Nanobody design against a bacterial acyl carrier protein

The target is a bacterial acyl carrier protein.

Target sequence: MTNLTRDDVLQTVRRLIVEVVGDDLDMTGPIELATSFGRDLELESIEFVALAEKLQQHYGDAVDFTAWLADKDLDEIIALTVGDLVEYIAACRS

Starting nanobody, numbered sequentially along the chain: EVQLVESGGGLVQAGDSLRLSCTASGRISSGYIMAWFRQAPGKEREFVSVILAALGITDYADSVRGRFSISADSAKNTVYLQMNSLKPEDTAVYYCAVTSRGLFFLTRREGVYDHWGQGTQVTVSS

Backbone model:
């Protein structure tokens, strides 16, 4: 796994989060690997579903977010970070 | 406006099964979270189960885990609660609830839910 692969994934994840959430992110600062979807971004269920759909469309058959989330307890899903997502996507593409 | 109607309640014996249904009228998005709560006589309403069908995410209260199963039929705007191995302590009015804009990590808390059904009585005799 190279830093360029993770950087490309992070850049894509950032862009798609901005598309879902909008300009409110200027008030919270930059999206980083440690940023939590629930705690920091405070995504509503509809926004989280929209993000998952955009990511699935972008990465196609290389990823399966429903399967990835099915392995997790609700507490783990609530605690998900941008970094967790980046690592999952990067692992699927390698 | 979303309206919720529960059905399937009744009187059963301990060990029996029941299947509750909750049908939503009006427009609901694929991102809605739908849940079951229950209230036994003299007790506070408590969380039973929740589903976010769009992503296959479910959760259960510890007291029902392994016995109850939540599922959804999005074509019918309906959520089901399959209740197996029923016990007298499962006796309660069961309510379905939905939130359109609630924060994902607060789904167990009743205050997150915007719309509630009228409830259906489940009575489990020993």
């Amino acid at each position: 796994m190279t830093n360029l692969t993770r950087d490309d994934v992070l850049q894509t994840v950032r862009r798609l989060i901005v598309e879902v959430v909008g300009d409110d992110l200027d008030m919270t600062g930059p999206i980083e690997l440690a940023t939590s979807f629930g705690r920091d971004l405070e995504l509503e269920s509809i926004e989280f579903v929209a993000l998952a759909e955009k990511l699935q469309q972008h990465y196609g058959d290389a990823v399966d977010f429903t399967a990835w989330l099915a392995d997790k307890d609700l507490d783990e899903i609530i605690a998900l970070t941008v970094g967790d997502l980046v690592e999952y996507i990067a692992a699927c593409r390698s | 406006e979303v309206q919720l109607v529960e059905s399937g309640g009744g009187l059963v014996q301990a060990g029996d099964s029941l299947r509750l249904s909750c049908t939503a009228s009006g427009r609901i998005s694929s991102g809605y979270i739908m849940a079951w709560f229950r209230q036994a006589p003299g007790k506070e309403r408590e969380f039973v189960s929740v589903i976010l069908a769009a992503l296959g995410i479910t959760d259960y209260a510890d007291s029902v885990r392994g016995r109850f199963s939540i599922s959804a039929d999005s074509a019918k705007n309906t959520v089901y609660l399959q209740m197996n191995s029923l016990k007298p302590e499962d006796t309660a009015v069961y309510y379905c609830a939905v939130t359109s804009r609630g924060l994902f990590f607060l789904t167990r808390r009743e205050g997150v839910y915007d719309h509630w059904g009228q409830g259906t009585q489940v009575t489990v005799s020993s």

Every structure and every statement about binding here comes from computation, not experiment.

The first variant combines G31N in CDR1, L52F in CDR2 and G102E in CDR3, and it is a far poorer predicted binder than the starting design. Originally, Gly31 makes a backbone hydrogen bond to target Ser45, Leu52 rests on target Val49, and Gly102 grazes target Glu44 and Ser45. The variant has no reliable modelled pose. All three side chains grow, and Glu102 would put a negative charge near an acidic target residue, so crowding and repulsion are both plausible.

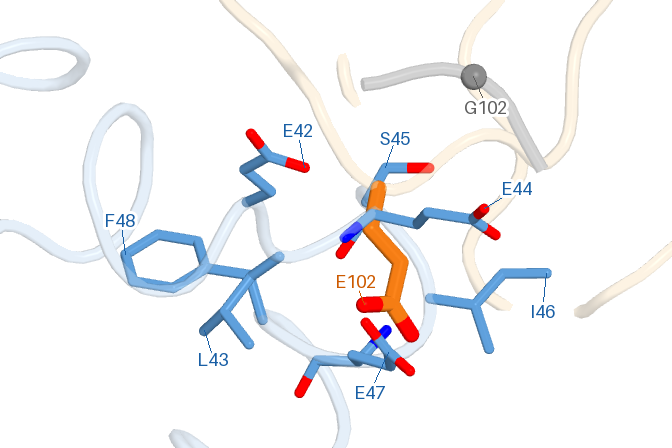
G102E near target Glu44 and Ser45, with the old side chain in gray, the new one in orange and target residues in blue. These views use one predicted model apiece and draw its polar contacts as dashes; the text goes by what most predictions agree on, which may be fewer bonds.

The next variant, S30N with L55K and F104N, greatly underperforms the starting design in silico. Ser30 in CDR1 only brushes the target, but Leu55 in CDR2 covers target Phe48, Val49 and Leu69, and Phe104 in CDR3 lies against target Leu74 and Ile77. No convincing complex emerges. Putting charged and polar groups on two hydrophobic patches probably costs much of the nonpolar contact.

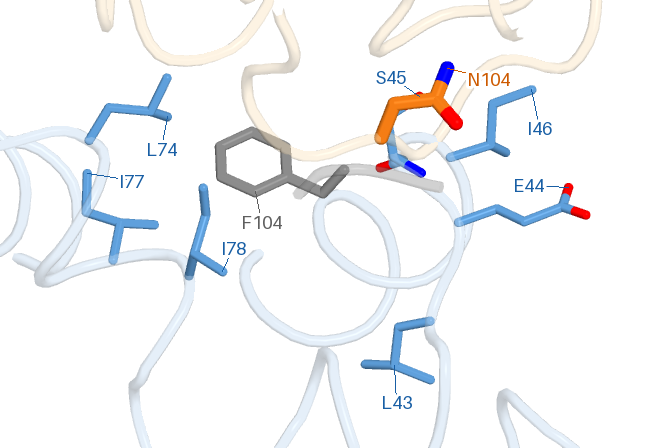
F104N with target Leu74, Ile77 and Ile78.

With L55G, S100R and L103V, predicted affinity decreases sharply, and the placement of the nanobody is again uncertain. Glycine leaves no side chain to cover target Phe48, Val49 and Leu69. In CDR3, a long arginine replaces a serine that just reaches target Ile46, and valine shortens the leucine lying on target Glu42. Any of these could contribute.

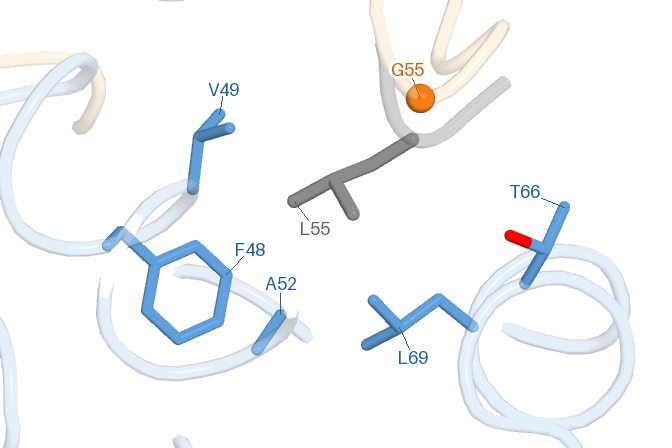
L55G with target Phe48, Val49 and Leu69.

Pairing L52F with F104N gives a poorer predicted binder than the starting design, which remains the running best. The leucine on target Val49 becomes bulkier, the aromatic ring on target Leu74 and Ile77 gives way to a small amide, and no dependable pose results. These two mutations are unfavorable without their earlier companions, although their separate effects are unknown.

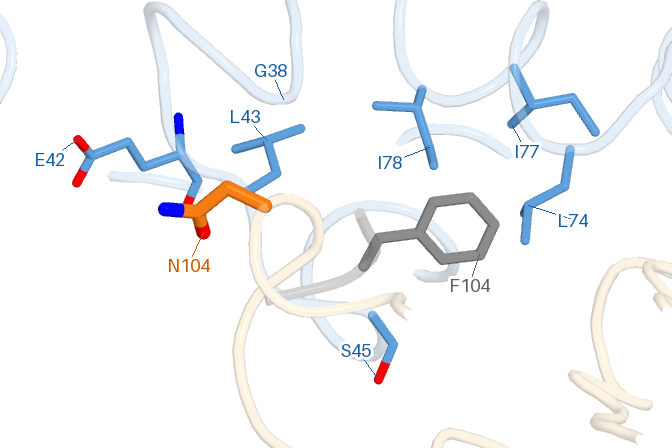
F104N with target Leu43, Leu74 and Ile77.

A variant carrying G31A, I33P and L103F outperforms the starting design in silico. In CDR1, Ala31 keeps the backbone hydrogen bond to target Ser45 and adds contacts with target Ile46 and Val49, while Pro33 sits against Ser45 as isoleucine did. In CDR3, Phe103 loses the contact with target Glu42 and only skims Leu43. The added methyl group on a hydrophobic helix surface is a plausible source of the gain, and both CDR1 mutations may stiffen the loop, but none is tested alone. All three are carried forward in the new running best.

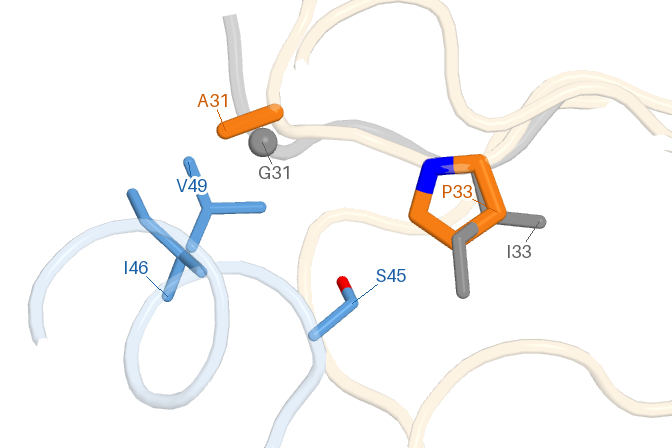
G31A and I33P with target Ser45, Ile46 and Val49.

Predicted affinity decreases when G56Y, D59V and F105M are added. In CDR2, Tyr56 lies against target Thr66, which glycine hardly reached, and Val59 keeps the contact that aspartate made with target Leu74. In CDR3, Phe105 touched target Ile77, whereas Met105 touches Ile78. These contacts offer no clear reason for the decline.

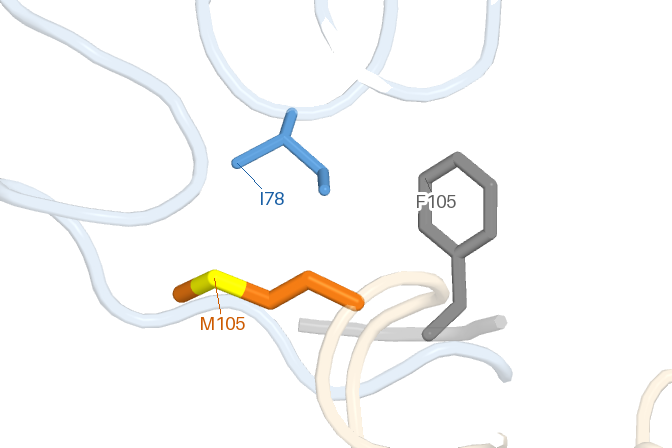
F105M with target Ile78.

The combination of L55A, F104R and F105L underperforms the running best by a wide margin in silico. Leu55 had been covering target Phe48, Val49, Ala52 and Leu69, Phe104 target Ile77 and Ile78, and Phe105 target Ile77. The variant cannot be placed reliably. Alanine is probably too short for the first patch, and charged arginine is an unlikely match for a pair of isoleucines.

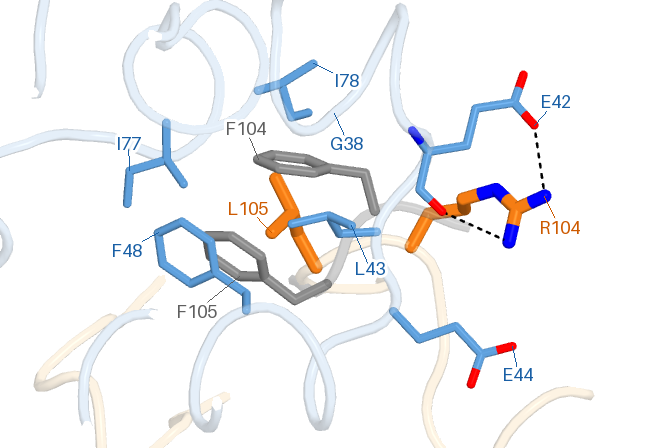
F104R and F105L with target Phe48, Ile77 and Ile78.

M34V in CDR1 together with L106D in CDR3 makes a poorer predicted binder. Position 34 has no stable contact with the target before or after, while Asp106 reaches target Ile78, which leucine did not. Elsewhere, binder Phe103 gains a backbone hydrogen bond to target Ser45 and contacts with Leu74 and Ile77, and binder Asp59 loses target Leu74. The contacts do not readily explain the result. Residue 34 normally points into a nanobody's core, so valine might alter the support beneath CDR1.

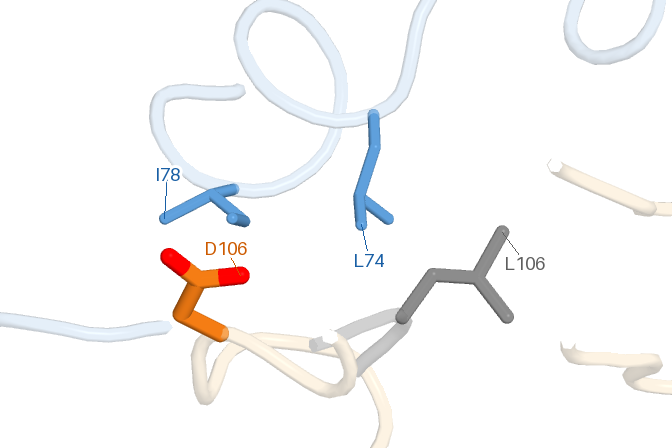
L106D with target Leu74 and Ile78.

For P33L, F103Y and F105S, the decrease in predicted affinity is large. In the running best, Pro33 meets target Ser45, Phe103 lightly touches target Leu43 and Phe105 rests on target Ile77. The variant yields no trustworthy pose for comparison. Losing the proline's rigidity or adding hydroxyl groups near nonpolar surfaces might contribute, but the effects cannot be separated.

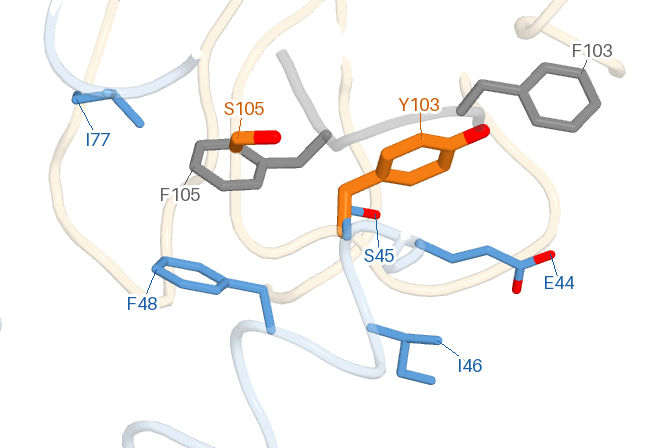
F105S and F103Y with target Ser45, Phe48 and Ile77.

T58I in CDR2 and T107P in CDR3 together underperform the running best in silico. Neither position contacts the target consistently, either as threonine or after mutation. Any effect is presumably indirect, perhaps through loop shape.

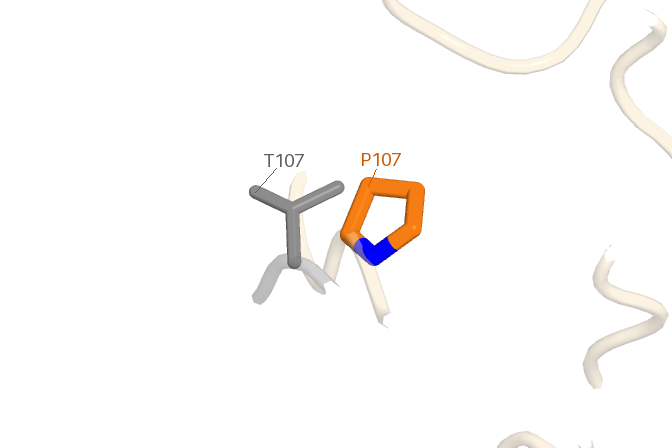
T107P, with no target residue near enough to be drawn.

The variant with A31H, Y32Q and F105G is a much poorer predicted binder. It replaces the alanine that fits against target Ile46 and Val49 and bonds to Ser45, the CDR1 tyrosine on target Ile46, and the phenylalanine on target Ile77. Its binding position is unresolved. More polar CDR1 side chains may suit this hydrophobic stretch of helix poorly, and glycine may loosen CDR3.

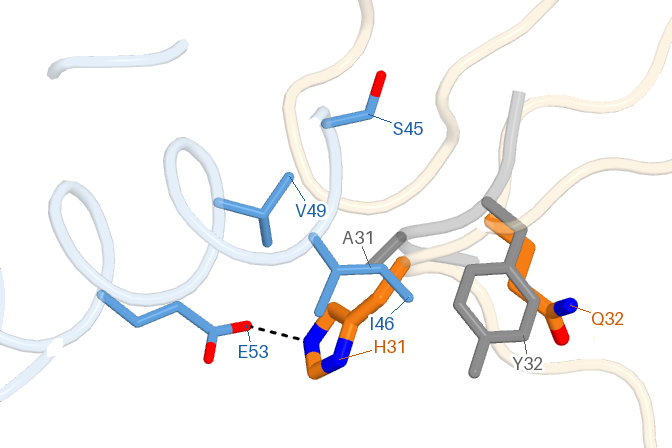
A31H and Y32Q with target Ser45, Ile46 and Val49.

Introducing Y32E, I57L and G102S decreases predicted affinity. Glu32 loses the tyrosine's contact with target Ile46, while Leu57 in CDR2 preserves the isoleucine's contacts with target Leu69 and Ile77. Ser102 sits closer to target Ser45 than glycine did and gains backbone hydrogen bonding to it. One reading is that this bonding cannot make up for removing an aromatic ring from Ile46.

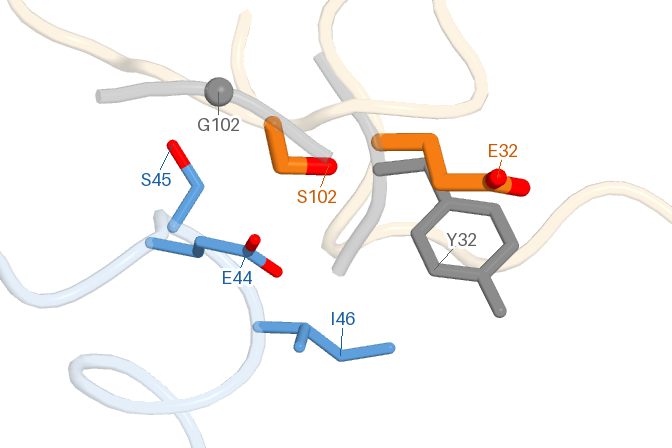
G102S and Y32E with target Glu44, Ser45 and Ile46.

With F103I and F105D, both in CDR3, predicted affinity increases. Where Phe103 only grazed target Leu43, Ile103 makes a backbone hydrogen bond to target Ser45 and reaches Leu74 and Ile77. Asp105 gives up the phenylalanine's contact with Ile77 and has no lasting partner on the target. The loop appears to rearrange so that isoleucine takes over the hydrophobic contact and aspartate can face solvent. An aromatic residue at 105 is therefore dispensable in this setting. Both mutations join the running best.

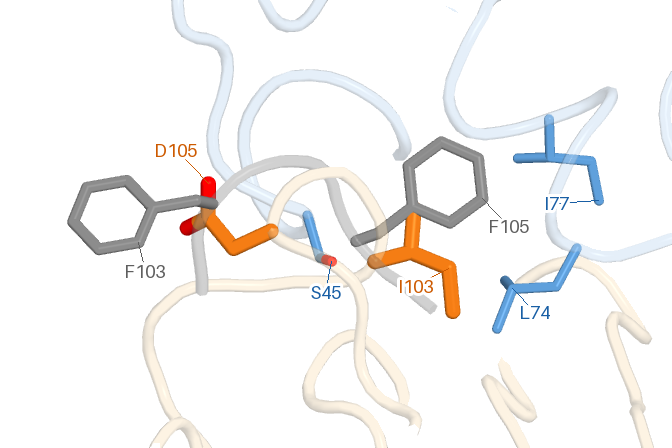
F103I and F105D with target Ser45, Leu74 and Ile77.

The conservative CDR3 pair I103V and R108K gives a poorer predicted binder. Val103 loses the isoleucine's bond to target Ser45 and its contacts with Leu74 and Ile77, and only brushes Gly38, Glu42 and Leu43. Lys108 touches target Leu74 as arginine did. Binder Gly102 gains a backbone hydrogen bond to Ser45 and Asp105 reaches target Ile78, but binder Phe104 leaves target Phe37 and Gly38. The shorter side chain at 103 may let the loop settle less favorably, though a role for lysine cannot be excluded.

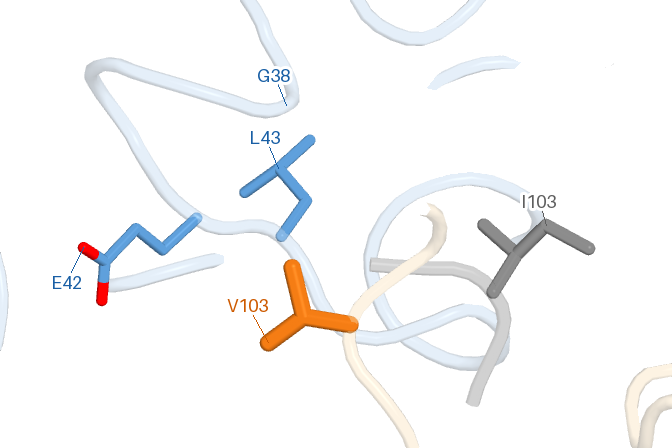
I103V with target Gly38, Glu42 and Leu43.

A31F, P33L and L106F together underperform heavily in silico. Phe31 keeps the alanine's contacts with target Ile46 and Val49 and makes a backbone hydrogen bond to Ser45. Leu33 presses on Ser45, which proline now only grazes in the running best, and Phe106 loses a faint contact with target Ile78. Binder Gly102 and Asp105 again pick up Ser45 and Ile78, respectively. However, binder Tyr32 loses target Ile46, Ile103 loses Leu74 and Phe104 loses Phe37. The bulkier residues seem to keep or add local contacts while displacing other parts of the interface.

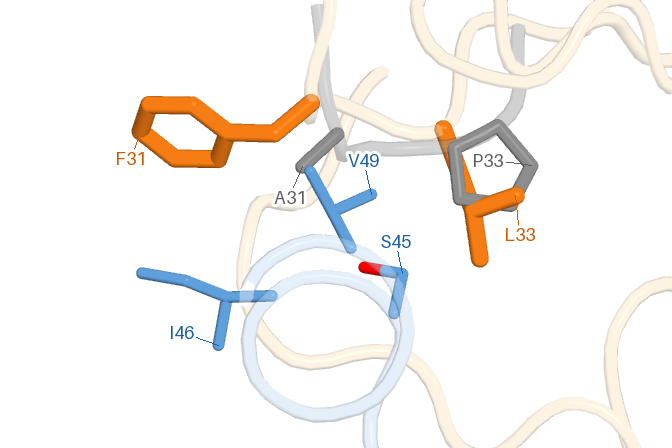
A31F and P33L with target Ser45, Ile46 and Val49.

Combining T58I, L106D and T107P produces a better predicted binder than the running best. Ile58 stays clear of the target, as threonine did. Asp106 and Pro107 settle against target Ile78 and Leu74, respectively, where the previous residues made only glancing contact. All three mutations appeared in earlier variants that underperformed, but here they are together, without M34V, and in a loop carrying Ile103 and Asp105. Their value evidently depends on context, and proline may now hold CDR3 in a useful shape. All three are kept.

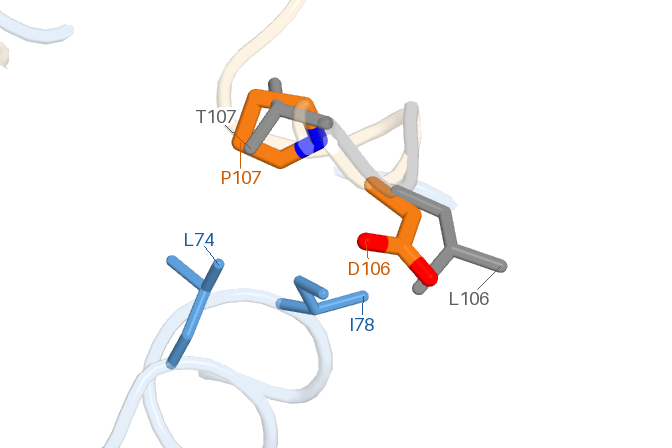
L106D and T107P with target Leu74 and Ile78.

This variant is the best overall. It differs from the start by G31A, I33P, T58I, L103I, F105D, L106D and T107P, has far higher predicted affinity, and has a confidently modelled interface.

Final nanobody: EVQLVESGGGLVQAGDSLRLSCTASGRISSAYPMAWFRQAPGKEREFVSVILAALGIIDYADSVRGRFSISADSAKNTVYLQMNSLKPEDTAVYYCAVTSRGIFDDPRREGVYDHWGQGTQVTVSS

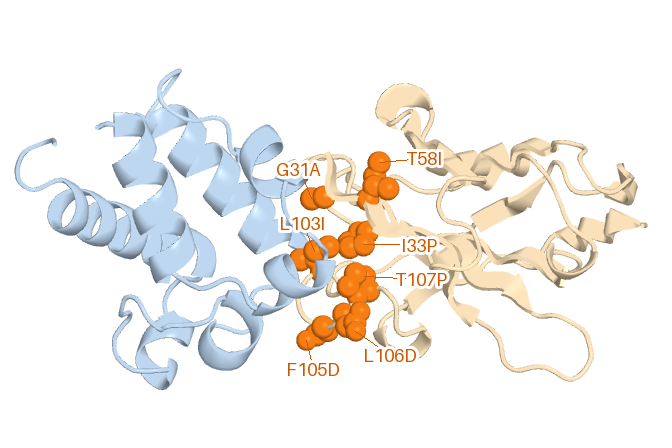
The final complex, with the target in pale blue, the binder in pale orange and side chains that differ from the start as orange spheres.

The predictions favor a binder that covers this target's hydrophobic helix surfaces and hydrogen bonds to its Ser45 through the backbone. In CDR1, that means a small Ala31 on target Ile46 and Val49, an aromatic Tyr32 on Ile46 and a compact Pro33 against Ser45. In CDR2, aliphatic side chains are favored: Leu52 and Ala54 on target Val49, Leu55 across Phe48, Val49 and Leu69, and Ile57 on Leu69 and Ile77. Binder Asp59 adds a contact with target Leu74.

In CDR3, the favored arrangement has a large aromatic Phe104 spanning target Phe37, Gly38, Leu43, Phe48, Ile77 and Ile78. Binder Ser100 and Ile103 supply the hydrogen bonds to Ser45, Asp106 meets target Ile78, and Pro107 and Arg108 meet target Leu74, with the arginine also forming a salt bridge to target Asp75. Aspartate is accommodated at binder position 105.

The predictions argue against shrinking or charging binder Leu55, making Phe104 or Tyr32 more polar, enlarging positions 31 and 52, and using valine at 103. These lessons all come from combined mutations, so they are firmer for the combinations than for any single position.